# Fitting a nanobody to a fungal LYR protein

A surface that mixes hydrophobic and charged side chains poses a chemical problem: a binder must cover the oily patches without stripping water from charges it cannot pair. This largely helical site belongs to a Complex 1 LYR protein domain-containing protein from Agaricomycetes.

Target sequence: MASQPTRLRVLALYKELHRLGRDYDPSYNFHGKLRRMFEKNKDLTDEAEIEKAIKFGEYIKNETLALYSLRKYRHLRRMYPPNTKPDS

Starting nanobody (VHH): QVQLQESGGGLVQPGGSLRLSCAASGSISSINAMGWYRQTPGNQRELVATIYPEGLELYADSLKGRFTISRENAENTVYLQMNSLKPEDTAIYYCKYAKFDSRAEPLEYWGQGTQVTVSS

Folding the sequences together gives this model.
Amino acid sequence: MASQPTRLRVLALYKELHRLGRDYDPSYNFHGKLRRMFEKNKDLTDEAEIEKAIKFGEYIKNETLALYSLRKYRHLRRMYPPNTKPDS
Amino acid sequence: QVQLQESGGGLVQPGGSLRLSCAASGSISSINAMGWYRQTPGNQRELVATIYPEGLELYADSLKGRFTISRENAENTVYLQMNSLKPEDTAIYYCKYAKFDSRAEPLEYWGQGTQVTVSS
């Protein structure tokens, strides 16, 4: 049975990944795949295995955040392109 | 200990396709990440694509739509289908397998690398 602090960590991580998934690609089923991963692990009772699952989720988070840094750069390029668009 | 066997690299003309494969064996874990990185001389390895359990896939944005990662669940084998290859895709491609030890610390295993060369 997961401890109360461990359960709070799992919920916080799930919420954070869910937020990141909203920004990834709306046409990609990020949230559905994320939910399935958490549900597959919901019945873990061994604290060591739960800790591995949490660290794995943090690993995914860090890779997603790295990709968002690249996306932010591309967004800035679109907002401030190298040439001025012709206007009337 | 995890061992990775990569294959599928080579020389291809622009616009061509290659399929890389990577088979993991040894101390396999159900909680893992497998993916592909690439590296050119003098540069850091960059993420190409990674796949997680339940089929969650992440791609470098500039490669999305041209490259597809997939996994055979029962075999711990991942594939990278590379289509519409461009000269800038020339690099050494590395397979990565990540798992966690008993202290929940990440353990990363890397393949030897396979050369992909896109040139006419």

All structures and binding outcomes here are computational predictions, not measurements. Numbering is sequential along each chain, with no antibody scheme. Substitutions are always in the binder, whose recognition loops are CDR1, CDR2 and CDR3. Each mutant is built from and compared with the reference, the best design so far.

## L56D and D101Y

Problem: What follows from adding an acid to CDR2 while replacing one in CDR3 with tyrosine?

Solution: Predicted binding is weaker. Binder Leu56 nestles among target Tyr28, Phe30, Lys33 and Met37, whereas Asp101 only grazes target Lys52. The mutant cannot be placed reliably. Burying a carboxylate among mostly hydrophobic neighbours is a likely cost, though neither substitution is tested alone.

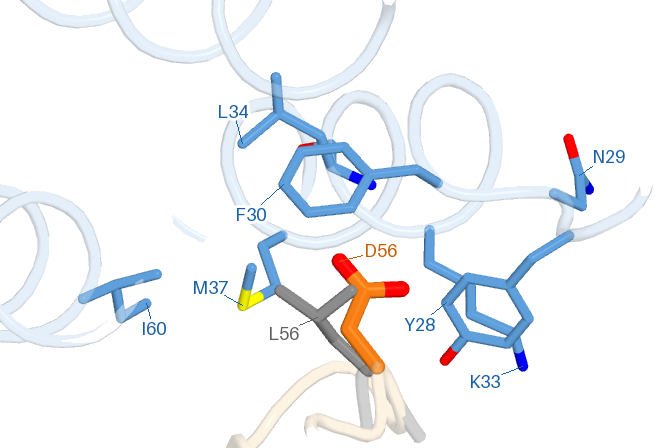
L56D overlaid on the reference pose, with the old side chain gray, the new one orange, and target residues including Tyr28, Phe30 and Met37 blue. Each close-up shows one of several predicted models, with close polar atoms joined by dashes; some don't hold up in repeat predictions, and the text doesn't count them.

## L58E

Problem: How does glutamate compare with leucine at this CDR2 position?

Solution: Predicted affinity is lower. Binder Leu58 lies against target Tyr24, Thr64 and Leu67. The mutant's pose is uncertain, but this patch probably offers a charge little compensation for lost water.

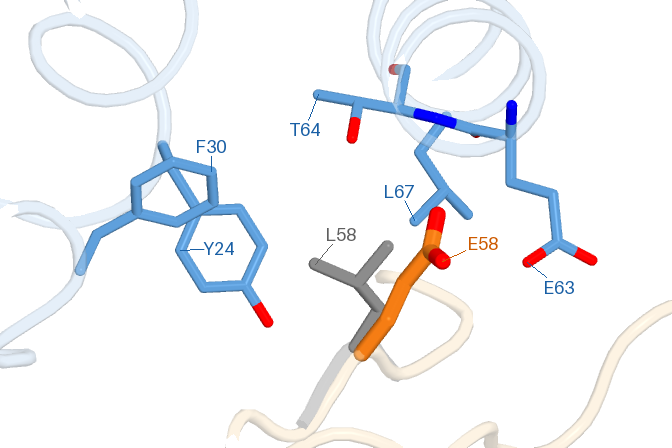
L58E overlaid on the reference pose, near target Tyr24, Thr64 and Leu67.

## E57Q

Problem: What happens when a CDR2 acid becomes its neutral amide?

Solution: E57Q is predicted to impair binding. Binder Glu57 makes backbone hydrogen bonds with target Tyr24 and Tyr28, which glutamine could in principle keep. With no dependable mutant pose, the contacts leave the result unexplained.

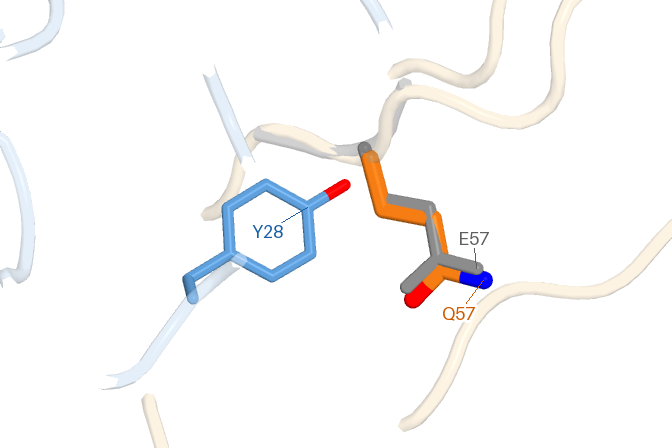
E57Q overlaid on the reference pose, beside target Tyr28.

## I31S

Problem: What does a small polar side chain do in place of this CDR1 isoleucine?

Solution: Predicted affinity is about the same, so the starting design remains the reference. Binder Ile31 rests on target Phe56, while serine merely brushes target Lys52. The binder also loses its salt bridge to target Asp25, but new leucine contacts with target Phe30, Ile60 and Glu63 may compensate.

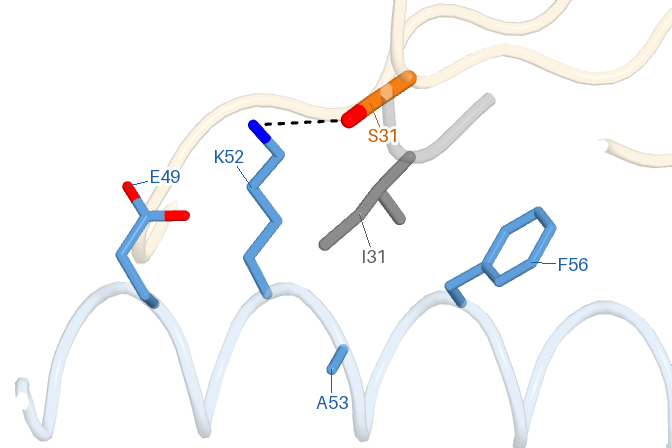
I31S near target Lys52 and Phe56.

## P53V and G55D

Problem: How does CDR2 respond to trading proline and glycine for valine and aspartate?

Solution: Predicted binding is stronger, and this mutant becomes the reference. Binder Val53 keeps the contact with target Phe56, and Asp55 keeps the backbone hydrogen bonds to target Tyr28 and Lys33. Binder Leu56 now reaches target Ile60, and CDR3 contacts shift. The loop may settle more closely, but neither substitution can be credited alone.

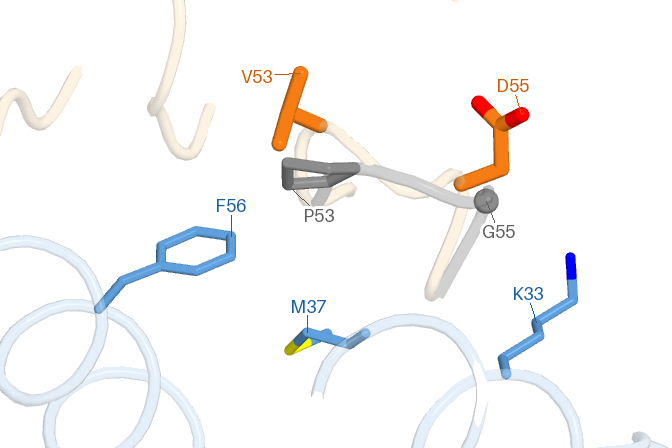
P53V and G55D with target Lys33, Met37 and Phe56.

## K96F and S102R

Problem: What results when CDR3 exchanges a lysine for phenylalanine and a serine for arginine?

Solution: Predicted affinity is much lower. Binder Lys96 hydrogen-bonds to target Tyr59 and pairs with target Glu63, while Ser102 touches target Ala48 and Glu51. No reliable pose emerges. Phenylalanine adds bulk and cannot reproduce lysine's polar bonds, which makes it a plausible but unproven cause.

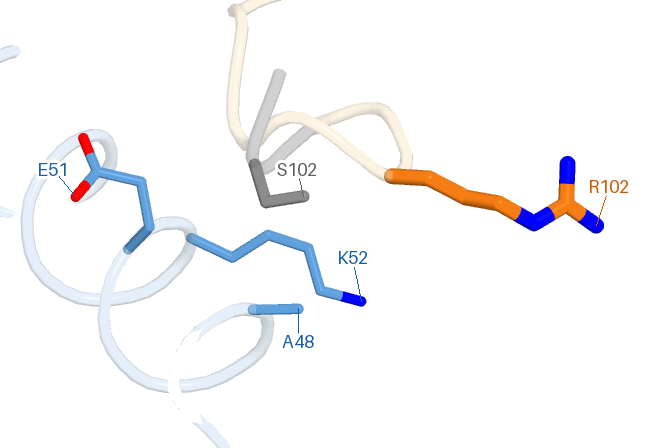
S102R overlaid on the reference pose, near target Ala48, Glu51 and Lys52.

## Y59L

Problem: What is the effect of replacing the binder's own Tyr59, in CDR2, with leucine?

Solution: Y59L is predicted to improve binding and is carried forward. The backbone hydrogen bond to target Tyr24 survives, as it needs no aromatic ring. Binder Leu47 and Thr50 gain contact with target Glu63, while CDR3 loses backbone bonds to target Lys55. The benefit may therefore be indirect.

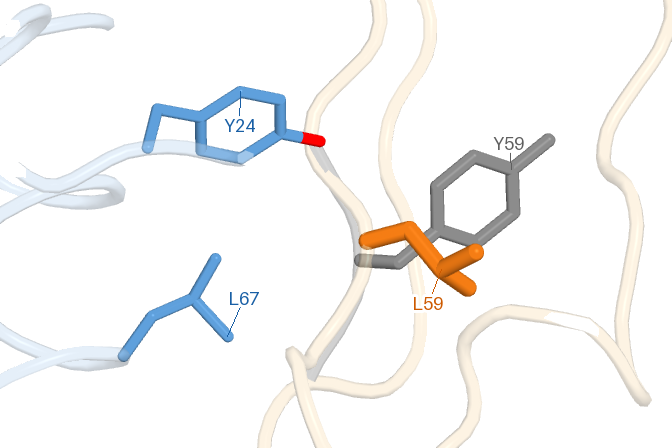
Y59L with target Tyr24 and Leu67.

## N32D, Y52L, L56D and E57N

Problem: How does the binder fare with one CDR1 and three CDR2 substitutions together?

Solution: The set is predicted to weaken binding. Binder Asp56 forms salt bridges with target Lys33 and Arg36 but gives up most of leucine's hydrophobic contacts. Leu52 lacks tyrosine's hydrogen bond to target Glu63, Asn57 loses the backbone bond to target Tyr24, and Asp32 has no stable partner. The new ion pairs apparently cannot repay the combined losses.

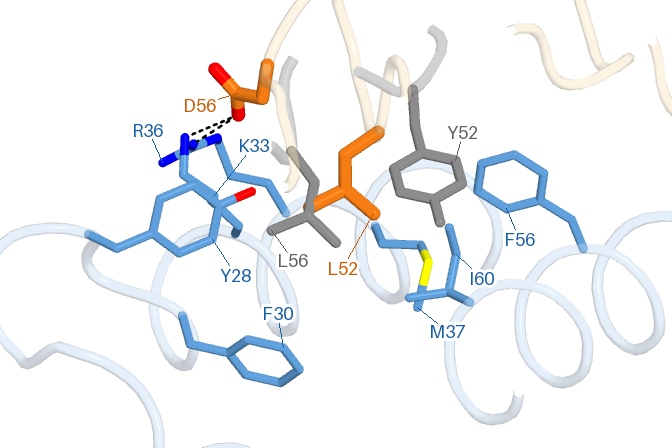
L56D and Y52L among target Lys33, Arg36, Met37, Phe56 and Ile60.

## T50N

Problem: Does it matter which polar residue, threonine or asparagine, occupies this CDR2 position?

Solution: Predicted binding is far weaker with asparagine. Binder Thr50 both presses against target Glu63 and hydrogen-bonds to it. Asparagine can also donate hydrogen bonds, yet the mutant has no trustworthy pose, suggesting that reach and shape matter here.

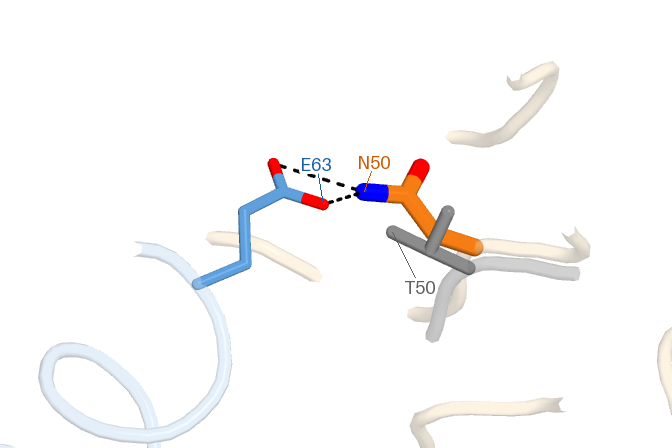
T50N beside target Glu63.

## E57V and F100Y

Problem: What comes of a valine in CDR2 combined with an extra ring hydroxyl in CDR3?

Solution: The pair is predicted to impair binding severely. Binder Phe100 lies among target Lys52, Lys55, Phe56 and Tyr59, and Glu57 leans on target Tyr28 besides making its backbone bonds. The mutant's placement is unresolved. The hydroxyl may fit poorly, but E57Q suggests that losing glutamate could also contribute.

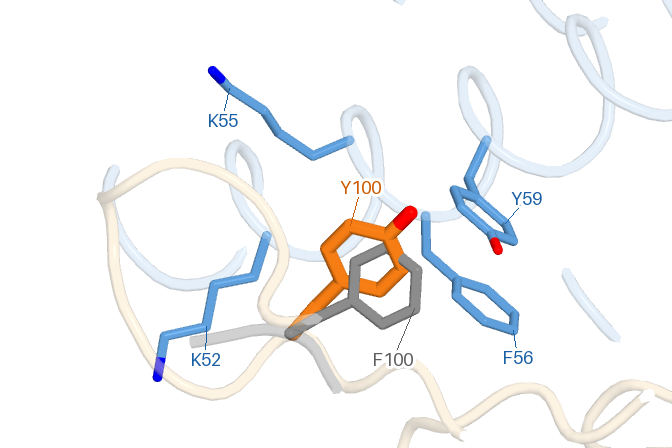
F100Y with target Lys52, Lys55, Phe56 and Tyr59.

## P106W

Problem: How does tryptophan perform in place of a CDR3 proline?

Solution: Predicted affinity is far lower. Binder Pro106 sits against target Tyr59, and no convincing pose is found with tryptophan. The large indole may crowd the interface, or the loop may depend on proline's rigidity.

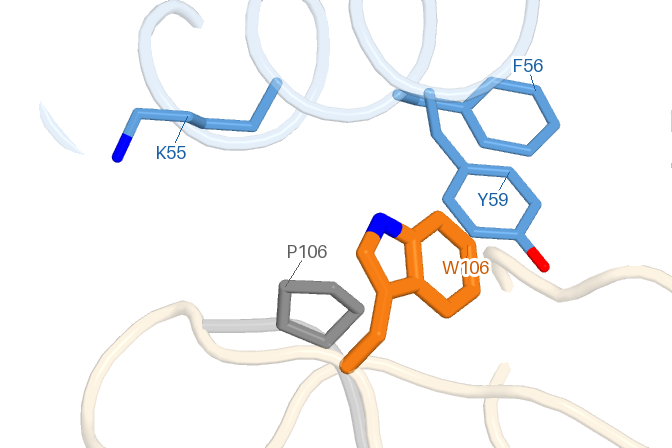
P106W near target Lys55, Phe56 and Tyr59.

## N32R and Y52W

Problem: What do larger side chains in CDR1 and CDR2 bring?

Solution: They are predicted to weaken binding greatly. Binder Arg32, like asparagine, only skims target Phe56. Trp52 still covers target Phe56 and Ile60 but loses tyrosine's hydrogen bond to target Glu63, and binder Thr50 loses its hold on that acid too. Depriving the carboxylate of these partners is a likely cause, although N32R may contribute.

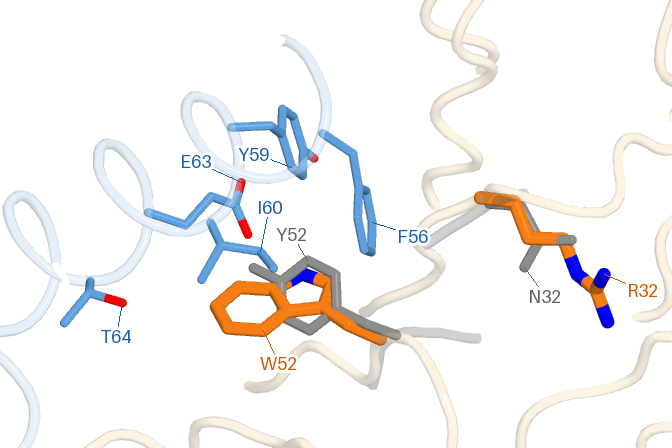
Y52W and N32R with target Phe56, Ile60 and Glu63.

## T50Y

Problem: What if this CDR2 position carries its hydroxyl on an aromatic ring?

Solution: Predicted binding is much weaker. The mutant lacks a credible pose, and tyrosine's hydroxyl probably extends too far to copy threonine's bond to target Glu63. Together with T50N, this points to a need for threonine's compact geometry.

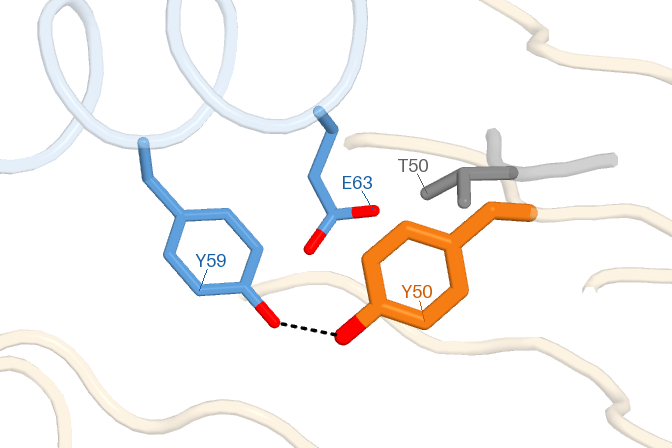
T50Y near target Tyr59 and Glu63.

## I31L

Problem: What changes when this CDR1 isoleucine becomes its isomer?

Solution: Predicted affinity is higher, and I31L joins the reference. Both side chains touch target Lys52 and Phe56, so the contacts do not explain the gain. Leucine's branching may fit more comfortably, while the neutral I31S result suggests that isoleucine adds little.

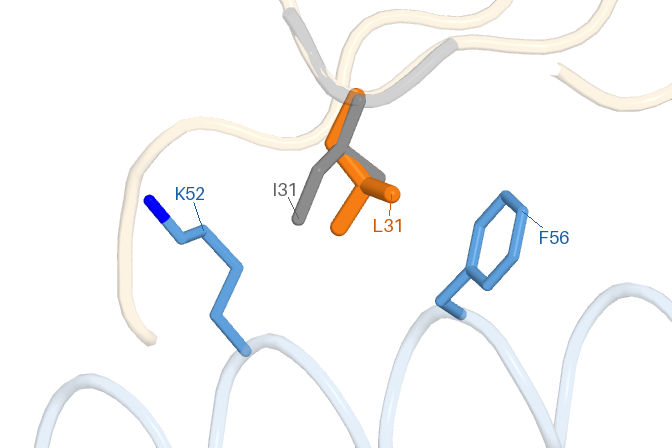
I31L against target Lys52 and Phe56.

## D55S and R103F

Problem: What follows from removing a negative charge in CDR2 and a positive one in CDR3?

Solution: This mutant's predicted affinity is lower. Binder Ser55 retains the backbone bond to target Lys33 but loses the one to target Tyr28. Phe103 meets target Ala48 and Glu51 as arginine does, without a charge to complement the acid. Binder Glu105 also loses its salt bridge to target Lys55. Either substitution could be responsible.

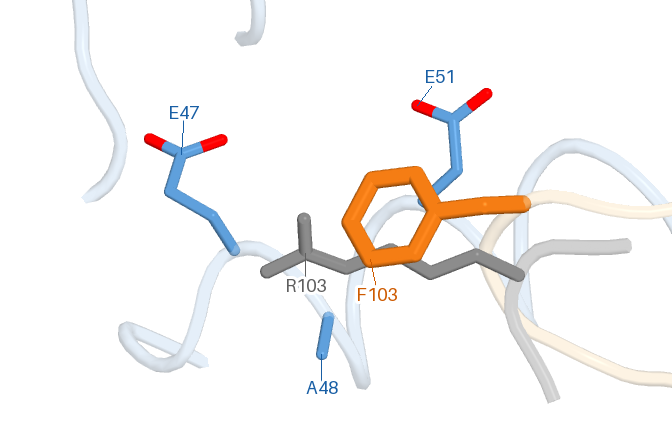
R103F beside target Glu47, Ala48 and Glu51.

## V53S, K99Q, S102R and R103G

Problem: How does redistributing the charges of CDR3, alongside a serine in CDR2, affect the binder?

Solution: The combination is predicted to strengthen binding and becomes the reference. Where binder Ser102 only grazes target Lys52, Arg102 lies along target Ala48 and forms salt bridges with target Asp46 and Glu49. Gly103 gives up most of arginine's contact, while Ser53 and Gln99, like their predecessors, contact the target little or not at all. The new ion pairs may outweigh losses elsewhere, including the bridge from binder Lys96 to target Glu63, but no substitution is isolated. The presence of S102R here also casts suspicion on K96F in the earlier pair.

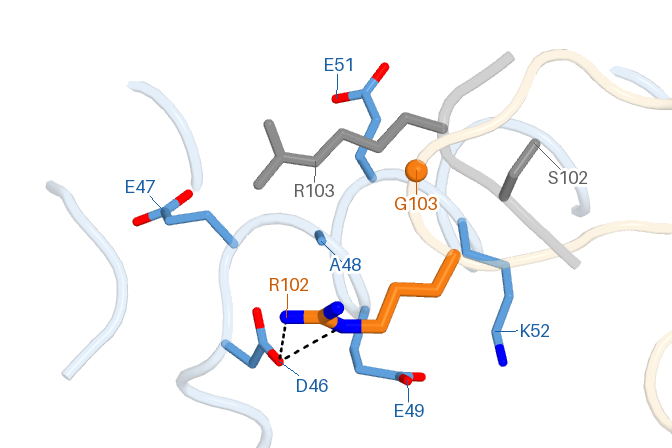
S102R and R103G with target Asp46, Ala48, Glu49 and Glu51.

## What this target wants

The best design overall carries I31L, P53S, G55D, Y59L, K99Q, S102R and R103G, and its predicted binding is far stronger than that of the starting design.

Final sequence: QVQLQESGGGLVQPGGSLRLSCAASGSISSLNAMGWYRQTPGNQRELVATIYSEDLELLADSLKGRFTISRENAENTVYLQMNSLKPEDTAIYYCKYAQFDRGAEPLEYWGQGTQVTVSS

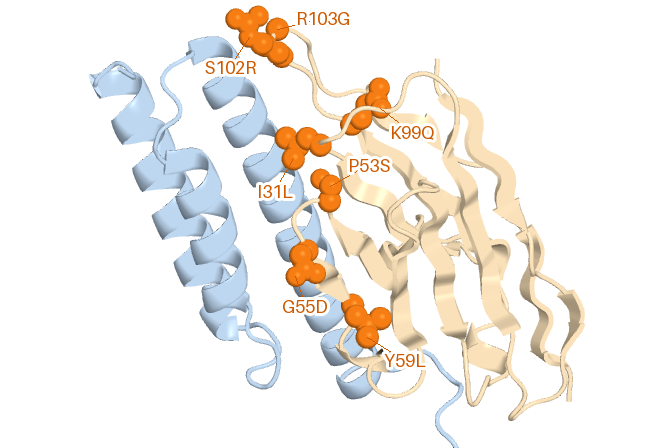
The final complex, with the target pale blue, the binder pale orange and side chains that differ from the start as orange spheres.

The predictions favor hydrophobic cover for the target's oily patches: binder Leu56 by target Phe30 and Met37, Leu58 by target Tyr24 and Leu67, and Leu31, Tyr52 and Phe100 around target Phe56. They also favor well-placed hydroxyls around target Glu63, supplied by binder Tyr37, Thr50 and Tyr52.

Around this core, the favored design pairs opposite charges, with binder Asp55 at target Lys33 and Arg102 at target Asp46 and Glu49, although both arrive with other substitutions. Binder position 59 bonds through its backbone and does better with leucine than with tyrosine.

The predictions argue against acids at binder positions 56 and 58, larger residues at 50, tryptophan at 106 and replacement of Glu57. Less directly, through combined mutants, they favor leaving Tyr52, Lys96 and Phe100 as they are.